Engineer: The target is a DUF3846 domain-containing protein from Microbacteriaceae.

Target sequence: MVTGIVIPHDITKALQKVEFQNLADYQAAVGGYIETIQLDDHPLLIVANEEGKIGRLPLNERATCLWWLLNPAGLGGDELVGDVVLLGPIKRGEITSAPEKIVALILESKRFQVQVRLSQEFDTWVPIGKLVDDFFEATLRALRLMEVWSPPGDVNVVASE

Starting minibinder: MRRRSARERAEASLERLERLIERLERLIDSGDFNPEKVIRLIREALRKLASYVEALEDEELDADFVEELIRARRKLPRLFRKFIRKARRR

This is the structural model for those sequences.
Amino acid sequence: MVTGIVIPHDITKALQKVEFQNLADYQAAVGGYIETIQLDDHPLLIVANEEGKIGRLPLNERATCLWWLLNPAGLGGDELVGDVVLLGPIKRGEITSAPEKIVALILESKRFQVQVRLSQEFDTWVPIGKLVDDFFEATLRALRLMEVWSPPGDVNVVASE
Amino acid sequence: MRRRSARERAEASLERLERLIERLERLIDSGDFNPEKVIRLIREALRKLASYVEALEDEELDADFVEELIRARRKLPRLFRKFIRKARRR
């Protein structure tokens, strides 16, 4: 059993914590054969439909924004389409569960804060802006801030409760 | 009495930030500084920079304000690195 987060492309549908048993479960969740994107700086794997862009699946705004938040070097570049699954990294050839910290941040937190720091050398995080009740609203604020707060690694989103 | 606009708040925040940065630069350039005081002033400047960004969120983006934000955002880390270099020579 592998725990993941399904991020529907349809913004009216809530994110779902889902248990996966096999490859067919991943394929059903994305609606086809899968492609995987491993995040280097986070213990996370993104699973999407490998033919989603050819099949003209709709943009997944929430999954794309989360991907850019977690991989700021790619900000404004490639996009994710269709329904997406967030999982843990591949270890010894096996997909693993999404980390509990990420599940808690995305699914179990109620209030969110964007933070900035001056630099890696002056590593003090200060809050910027008001607390928000929606993780993706906080994510969008962080992404917009990265346009003027360079490098993007000096911007972060954390749970406040 | 007229309420202060978001533009007026942003201008005031920028002026305070710029004065603090100038004070920091003079202090660091003098070479005769209390390192603990310099660190406190840098932390204060970071908080004022965050307040400036918050004031900008109440308006449509204005290129002049964004350029001043970027300028201040670049200058503070340079001042911190200059401070570190000077503190090490002592």

Analyst: The structures and the effects of each mutation are inferred from computational predictions, not measured.

Engineer: What do p.Lys48Thr and p.Ile84Leu do for the binder?

Analyst: The design ranks better and becomes the baseline, on which further mutations build. Neither position 48 in helix 2 nor position 84 in helix 3 touches the target consistently, before or after, so the contacts do not explain the gain.

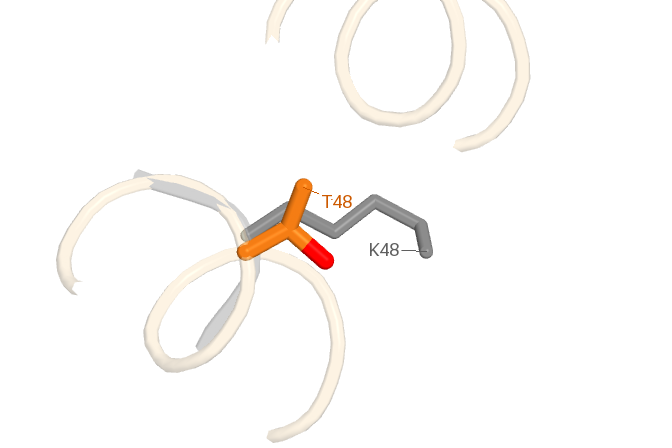
Binder mutation p.Lys48Thr, old side chain gray and new orange; target residues, blue in close-ups, are too distant to appear. Each close-up shows one of several predicted models, with close polar atoms joined by dashes; only those that persist from model to model count as bonds in the text.

Engineer: How about p.Ile39Ala with p.Phe80Leu?

Analyst: That ranks worse, so the baseline stays. Binder Ile39 rests against target Phe122, which alanine hardly reaches. Binder Phe80 meets target Glu121 and Phe122, while leucine keeps only Phe122. Thinner packing around that ring may be the cost, though either mutation could be responsible.

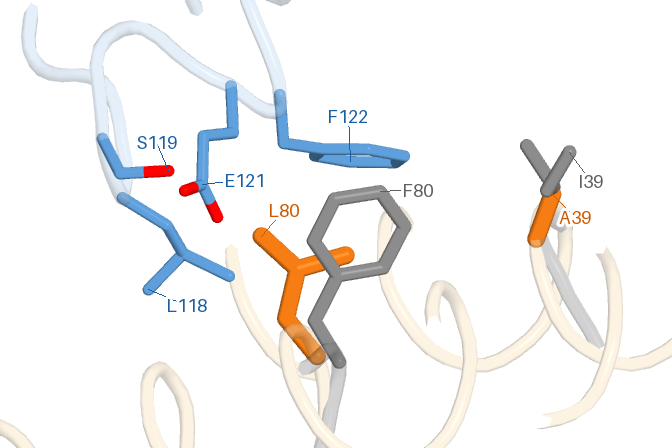
Mutations p.Ile39Ala and p.Phe80Leu with target Leu118, Ser119, Glu121 and Phe122.

Engineer: And p.Arg43Thr with p.Leu76His?

Analyst: This trial ranks far worse. Binder Arg43 only grazes target Phe122 and Thr124, whereas Leu76 sits against target Leu118. The variant has no reliable placement on the target, so its contacts are unknown. A polar histidine in a leucine-to-leucine contact is a plausible cause.

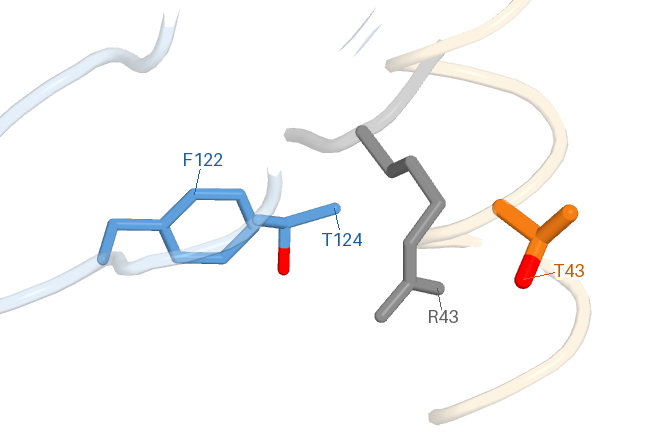
Mutation p.Arg43Thr, overlaid on the earlier design's pose, with target Phe122 and Thr124.

Engineer: What happens with p.Leu49Gln and p.Val66Ile?

Analyst: They rank far worse, and the binder's position becomes uncertain. In the baseline, its Leu49 lies against target Trp149 and its Val66 brushes target Val148. I suspect the glutamine more, since its polar amide replaces a hydrocarbon surface well suited to the tryptophan ring.

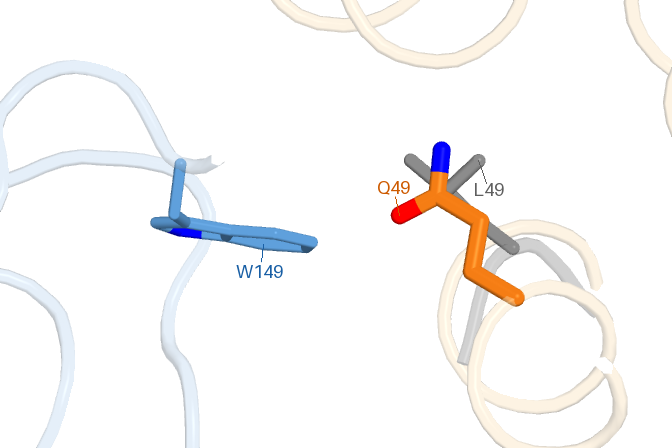
Mutation p.Leu49Gln beside target Trp149.

Engineer: What about p.Leu49Glu with p.Val53Ile?

Analyst: The pair ranks far worse, with no dependable arrangement of the complex. Binder Val53 normally meets target Ile128, and isoleucine preserves its nonpolar character. Glutamate at 49 would put a charge against target Trp149, which seems the likelier problem.

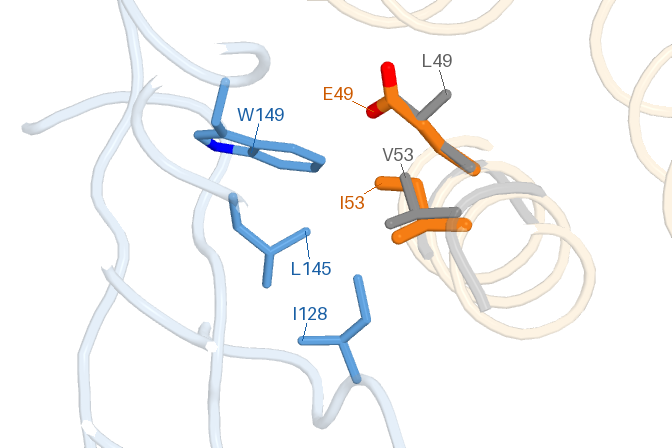
Mutations p.Leu49Glu and p.Val53Ile with target Ile128, Leu145 and Trp149.

Engineer: And if p.Val53Ile comes with p.Leu46Glu?

Analyst: Again the design ranks far worse and cannot be placed with confidence. Binder Leu46 nestles among target Arg117, Leu118, Val126 and Trp149, and burying a carboxylate in this mostly hydrophobic patch is probably costly. Still, p.Val53Ile is shared with the previous trial and cannot be cleared.

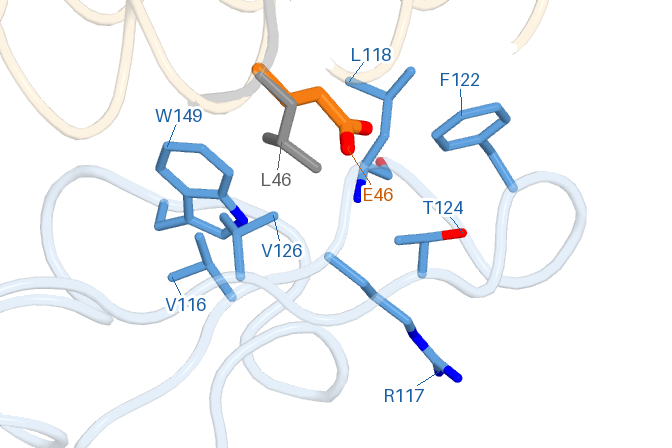
Mutation p.Leu46Glu, overlaid on the earlier design's pose, amid target residues including Arg117, Leu118, Val126 and Trp149.

Engineer: How do p.Ile39Arg and p.Val53Tyr fare?

Analyst: They rank better, and both enter the baseline. Binder Tyr53 keeps valine's contact with target Ile128 and also reaches Leu145, while binder Arg39 only skims target Phe122, where isoleucine was snug. Elsewhere, binder Glu57 gains a salt bridge to target Arg141. The larger ring may fill spare room, though its effect is not isolated.

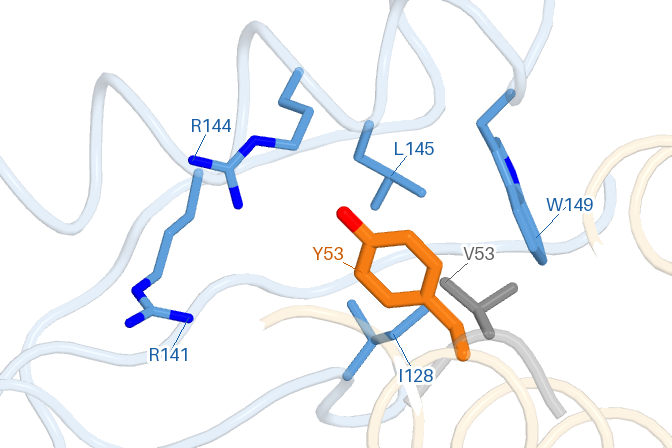
Mutation p.Val53Tyr with target Ile128, Arg141, Arg144, Leu145 and Trp149.

Engineer: What comes of p.Phe80Met and p.Arg81His?

Analyst: The result ranks worse than the new baseline. Binder Met80 keeps target Phe122 but trades Glu121 for Leu118. Binder His81 grazes target Glu121, whereas arginine had no lasting contact. These small shifts give no clear reason for the drop.

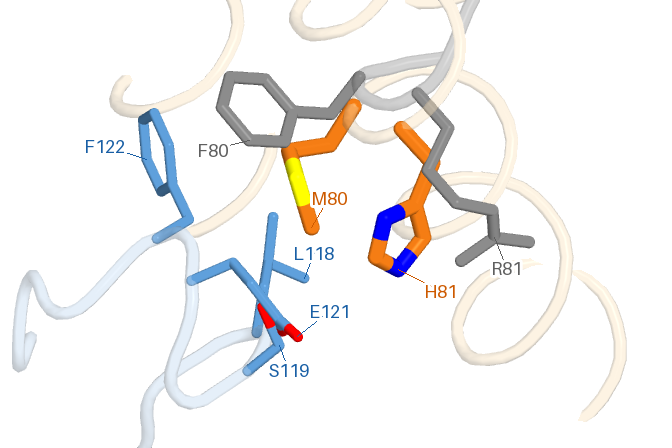
Mutations p.Phe80Met and p.Arg81His with target Leu118, Ser119, Glu121 and Phe122.

Engineer: And p.Glu54Thr with p.Phe80Ala?

Analyst: This design ranks better and takes over as the baseline. Binder Thr54 lies against target Gly129, as glutamate did, and adds a hydrogen bond to its backbone, a good match for a short hydroxyl side chain. Binder Ala80 still meets target Phe122, and binder Leu84 picks up the contact with target Glu121. The hydrogen bond may drive the gain, but the mutations come together. Position 80 evidently need not be aromatic here.

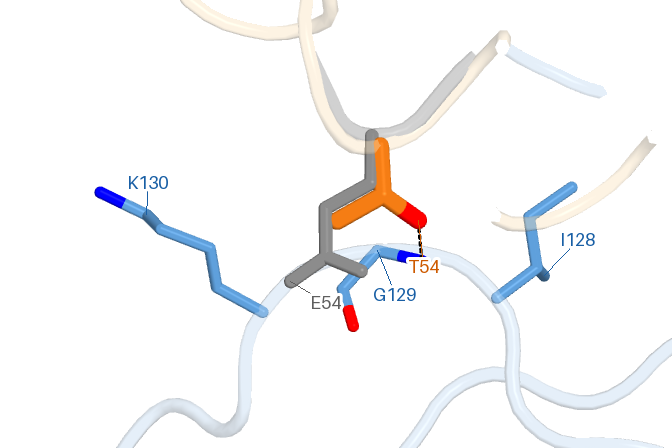
Mutation p.Glu54Thr with target Ile128, Gly129 and Lys130.

Engineer: In the binder's loop, what do p.Glu57Asp and p.Asp58Ile do?

Analyst: They rank far worse. Binder Glu57 touches target Gly129, hydrogen-bonds to the Lys130 backbone and pairs with Arg141; the shorter aspartate keeps only the salt bridge. Binder Asp58 pairs with target Lys130 and Arg141, which isoleucine cannot do. In helix 3, Leu69 also loses target Val148, and Arg73 loses its bonds to target Leu118 and Asp154, suggesting that the loop helps seat the binder.

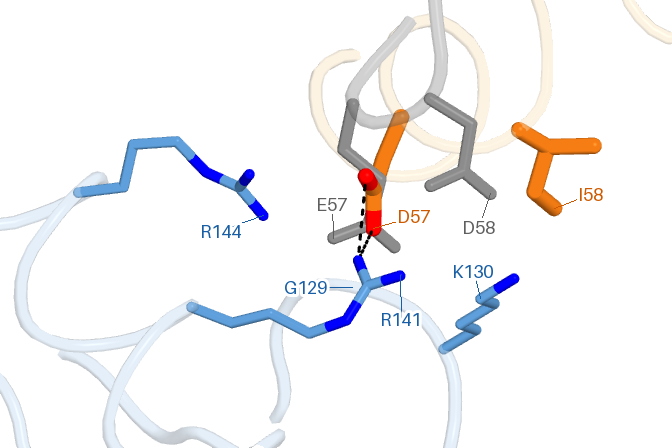
Mutations p.Glu57Asp and p.Asp58Ile with target Gly129, Lys130, Arg141 and Arg144.

Engineer: How does the trial with p.Arg9Glu and p.Arg74Asn go?

Analyst: It ranks about the same, and the baseline stands. Binder positions 9 and 74 have no persistent target contact with either the old or new side chains, which may be why the change in charge is tolerated.

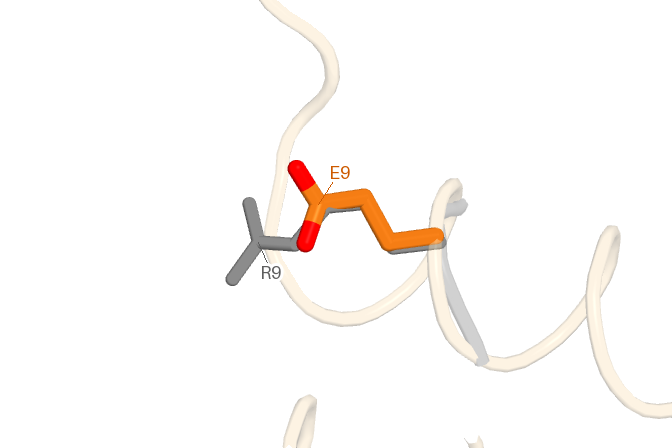
Mutation p.Arg9Glu, with no target residue near enough to draw.

Engineer: What about p.Leu14Ala with p.Glu57Asp?

Analyst: That combination ranks far worse. Binder Asp57 again keeps target Arg141 but loses Gly129 and the Lys130 backbone. The binder's Asp58, Arg39 and Leu69 lose target Arg141, Phe122 and Val148, respectively, although its Arg73 gains Val148 and its Leu84 gains Phe122. Both aspartate trials suggest that glutamate's reach matters. Binder position 14 stays off the interface, but alanine there could weaken the fold.

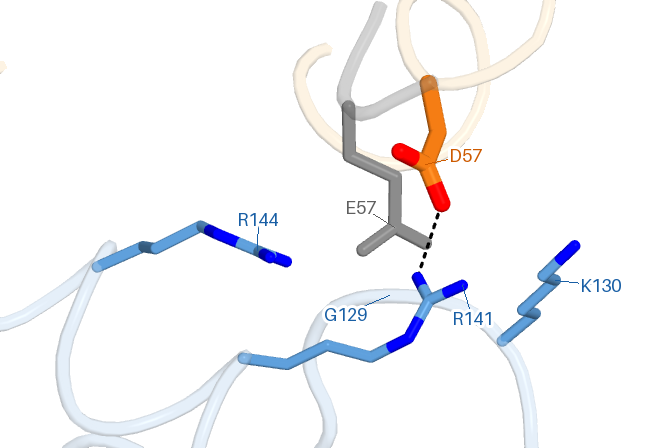
Mutation p.Glu57Asp with target Gly129, Lys130, Arg141 and Arg144.

Engineer: And p.Arg43Thr with p.Arg47Pro?

Analyst: These also rank far worse. In this baseline, binder Arg43 and Arg47 lean on target Thr124 and Val126, respectively; Thr43 merely brushes Phe122, and Pro47 hardly reaches Val126. Binder Leu46 gains target Val116 and Leu84 gains target Phe122, but Arg73 loses its bonds to target Leu118 and Asp154. Proline lacks a backbone amide hydrogen and may distort helix 2, though p.Arg43Thr has now featured in two large drops.

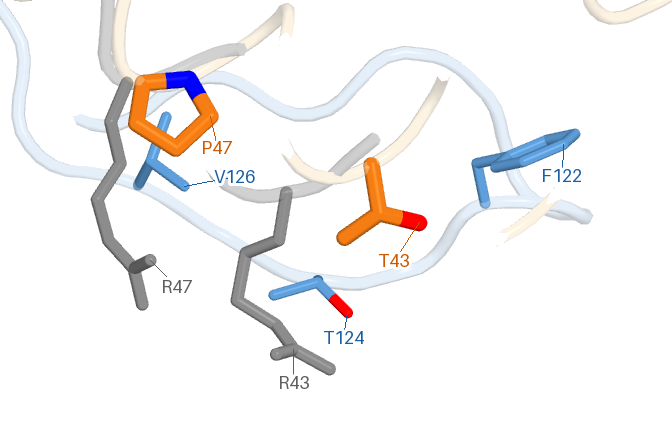
Mutations p.Arg43Thr and p.Arg47Pro with target Phe122, Thr124 and Val126.

Engineer: What is the effect of p.Leu69Phe and p.Pro77Phe?

Analyst: The ranking is essentially unchanged, and neither is kept. Binder Phe69 retains target Val148 and adds Leu145 and Trp149, while position 77 moves from target Leu118 to Ser119 and Pro152. However, binder Leu46 loses target Arg117, and binder Arg73 loses its backbone hydrogen bonds to the target. The gains and losses may cancel.

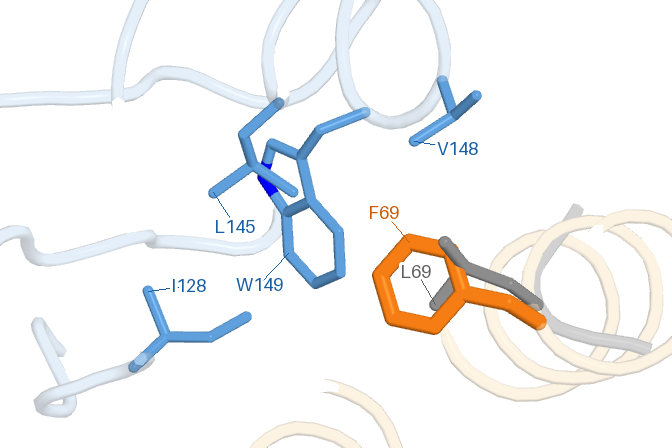
Mutation p.Leu69Phe with target Ile128, Leu145, Val148 and Trp149.

Engineer: How about p.Ile42Thr with p.Glu57Ala?

Analyst: The variant ranks far worse, and its placement is too uncertain to read contacts. Threonine offers less hydrophobic surface where binder Ile42 meets target Phe122. Alanine cannot reproduce the side-chain bonds from binder Glu57 to target Lys130 and Arg141. Either loss could matter.

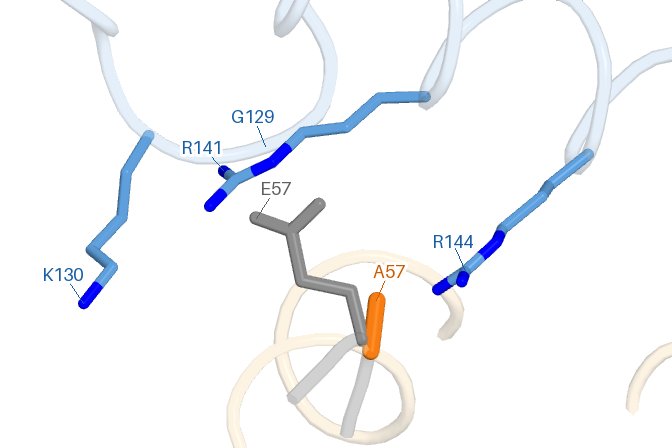
Mutation p.Glu57Ala with target Gly129, Lys130, Arg141 and Arg144.

Engineer: Where do p.Leu76Ile and p.Phe83Tyr leave the design?

Analyst: It ranks far worse. Binder Ile76 still meets target Leu118, and Tyr83 grazes target Phe122 as phenylalanine did, so the local contacts explain little. Elsewhere, binder Arg39 loses target Phe122, and Arg73 loses its salt bridge to target Asp154. Isoleucine's branching near the backbone might shift helix 3.

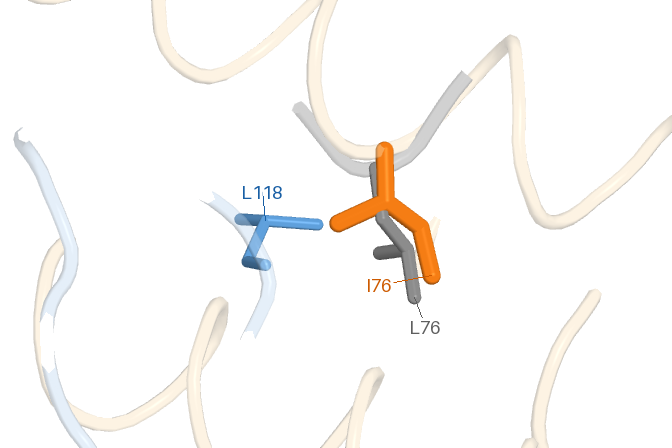
Mutation p.Leu76Ile beside target Leu118.

Engineer: And p.Tyr53Gln with p.Leu76Gln?

Analyst: Together they rank far worse, leaving no trustworthy pose. Binder Tyr53 covers target Ile128 and Leu145, and binder Leu76 covers target Leu118. Polar amides probably suit these greasy surfaces poorly, although the trial cannot apportion the loss.

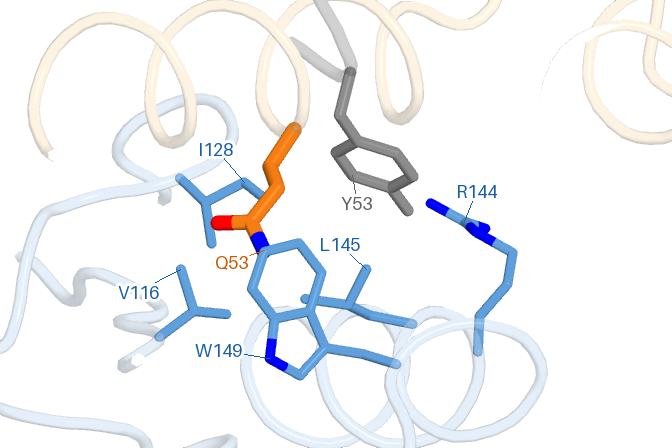
Mutation p.Tyr53Gln, overlaid on the earlier design's pose, with target Val116, Ile128, Arg144, Leu145 and Trp149.

Engineer: What happens with p.Leu49Tyr and p.Asp58Thr?

Analyst: This trial ranks far worse. Binder Tyr49 keeps target Trp149 and adds Ile128, but Thr58 gives up the salt bridges to target Lys130 and Arg141. Binder Glu57 and Leu69 lose target Gly129 and Val148, respectively, and binder Arg73 swaps a hydrogen bond from the backbone of target Leu118 to that of Val148. Lost charge pairing, crowding by tyrosine or both could be responsible.

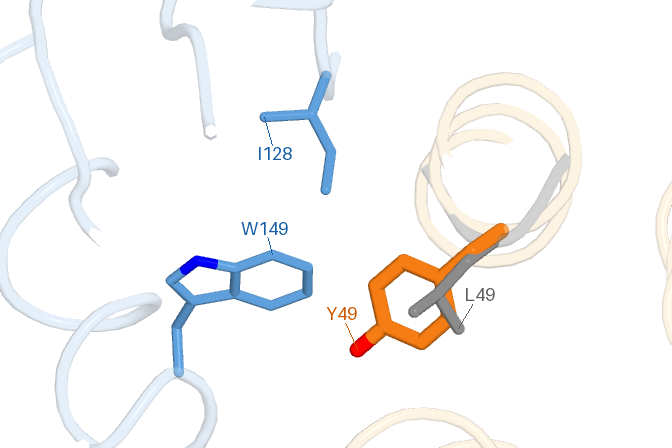
Mutation p.Leu49Tyr with target Ile128 and Trp149.

Engineer: Which design is best overall?

Analyst: The one carrying p.Ile39Arg, p.Lys48Thr, p.Val53Tyr, p.Glu54Thr, p.Phe80Ala and p.Ile84Leu. It ranks far better than the start, and its interface is predicted with confidence.

Final sequence: MRRRSARERAEASLERLERLIERLERLIDSGDFNPEKVRRLIREALRTLASYYTALEDEELDADFVEELIRARRKLPRLARKFLRKARRR

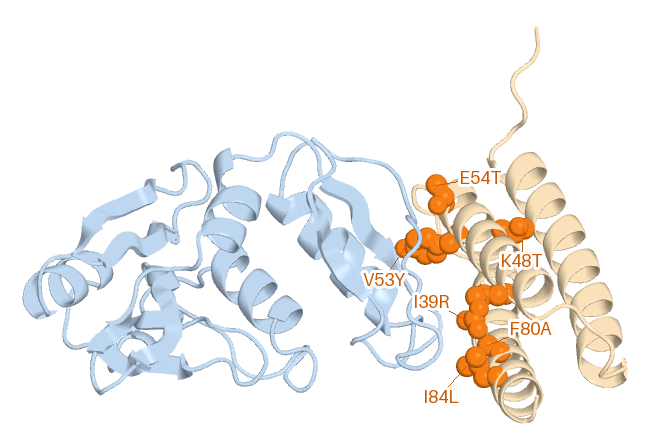
The final complex, with the target pale blue, the binder pale orange and side chains that differ from the start as orange spheres.

Engineer: So what does this target want from a binder?

Analyst: The predictions favor a hydrophobic face on binder helix 2: Ile42 against target Phe122, Leu46 and Leu49 around target Trp149, and Ala50 and a large Tyr53 over target Ile128. On helix 3, they favor Leu76 against target Leu118, while a small residue can serve at position 80.

Around that core, they favor polar groups with suitable reach. Binder Thr54 bonds to the backbone of target Gly129, the acidic Glu57 and Asp58 face target Lys130 and Arg141, and binder Arg73 engages target Asp154 and nearby backbone.

Because the mutations come in pairs, these individual preferences remain inferences. The predictions argue against polar or charged replacements at binder positions 42, 46, 49 and 76, proline within helix 2, and shortening or neutralizing the loop's acids. Extra aromatic packing brings no predicted advantage when the surrounding hydrogen bonds or salt bridges are lost along with it.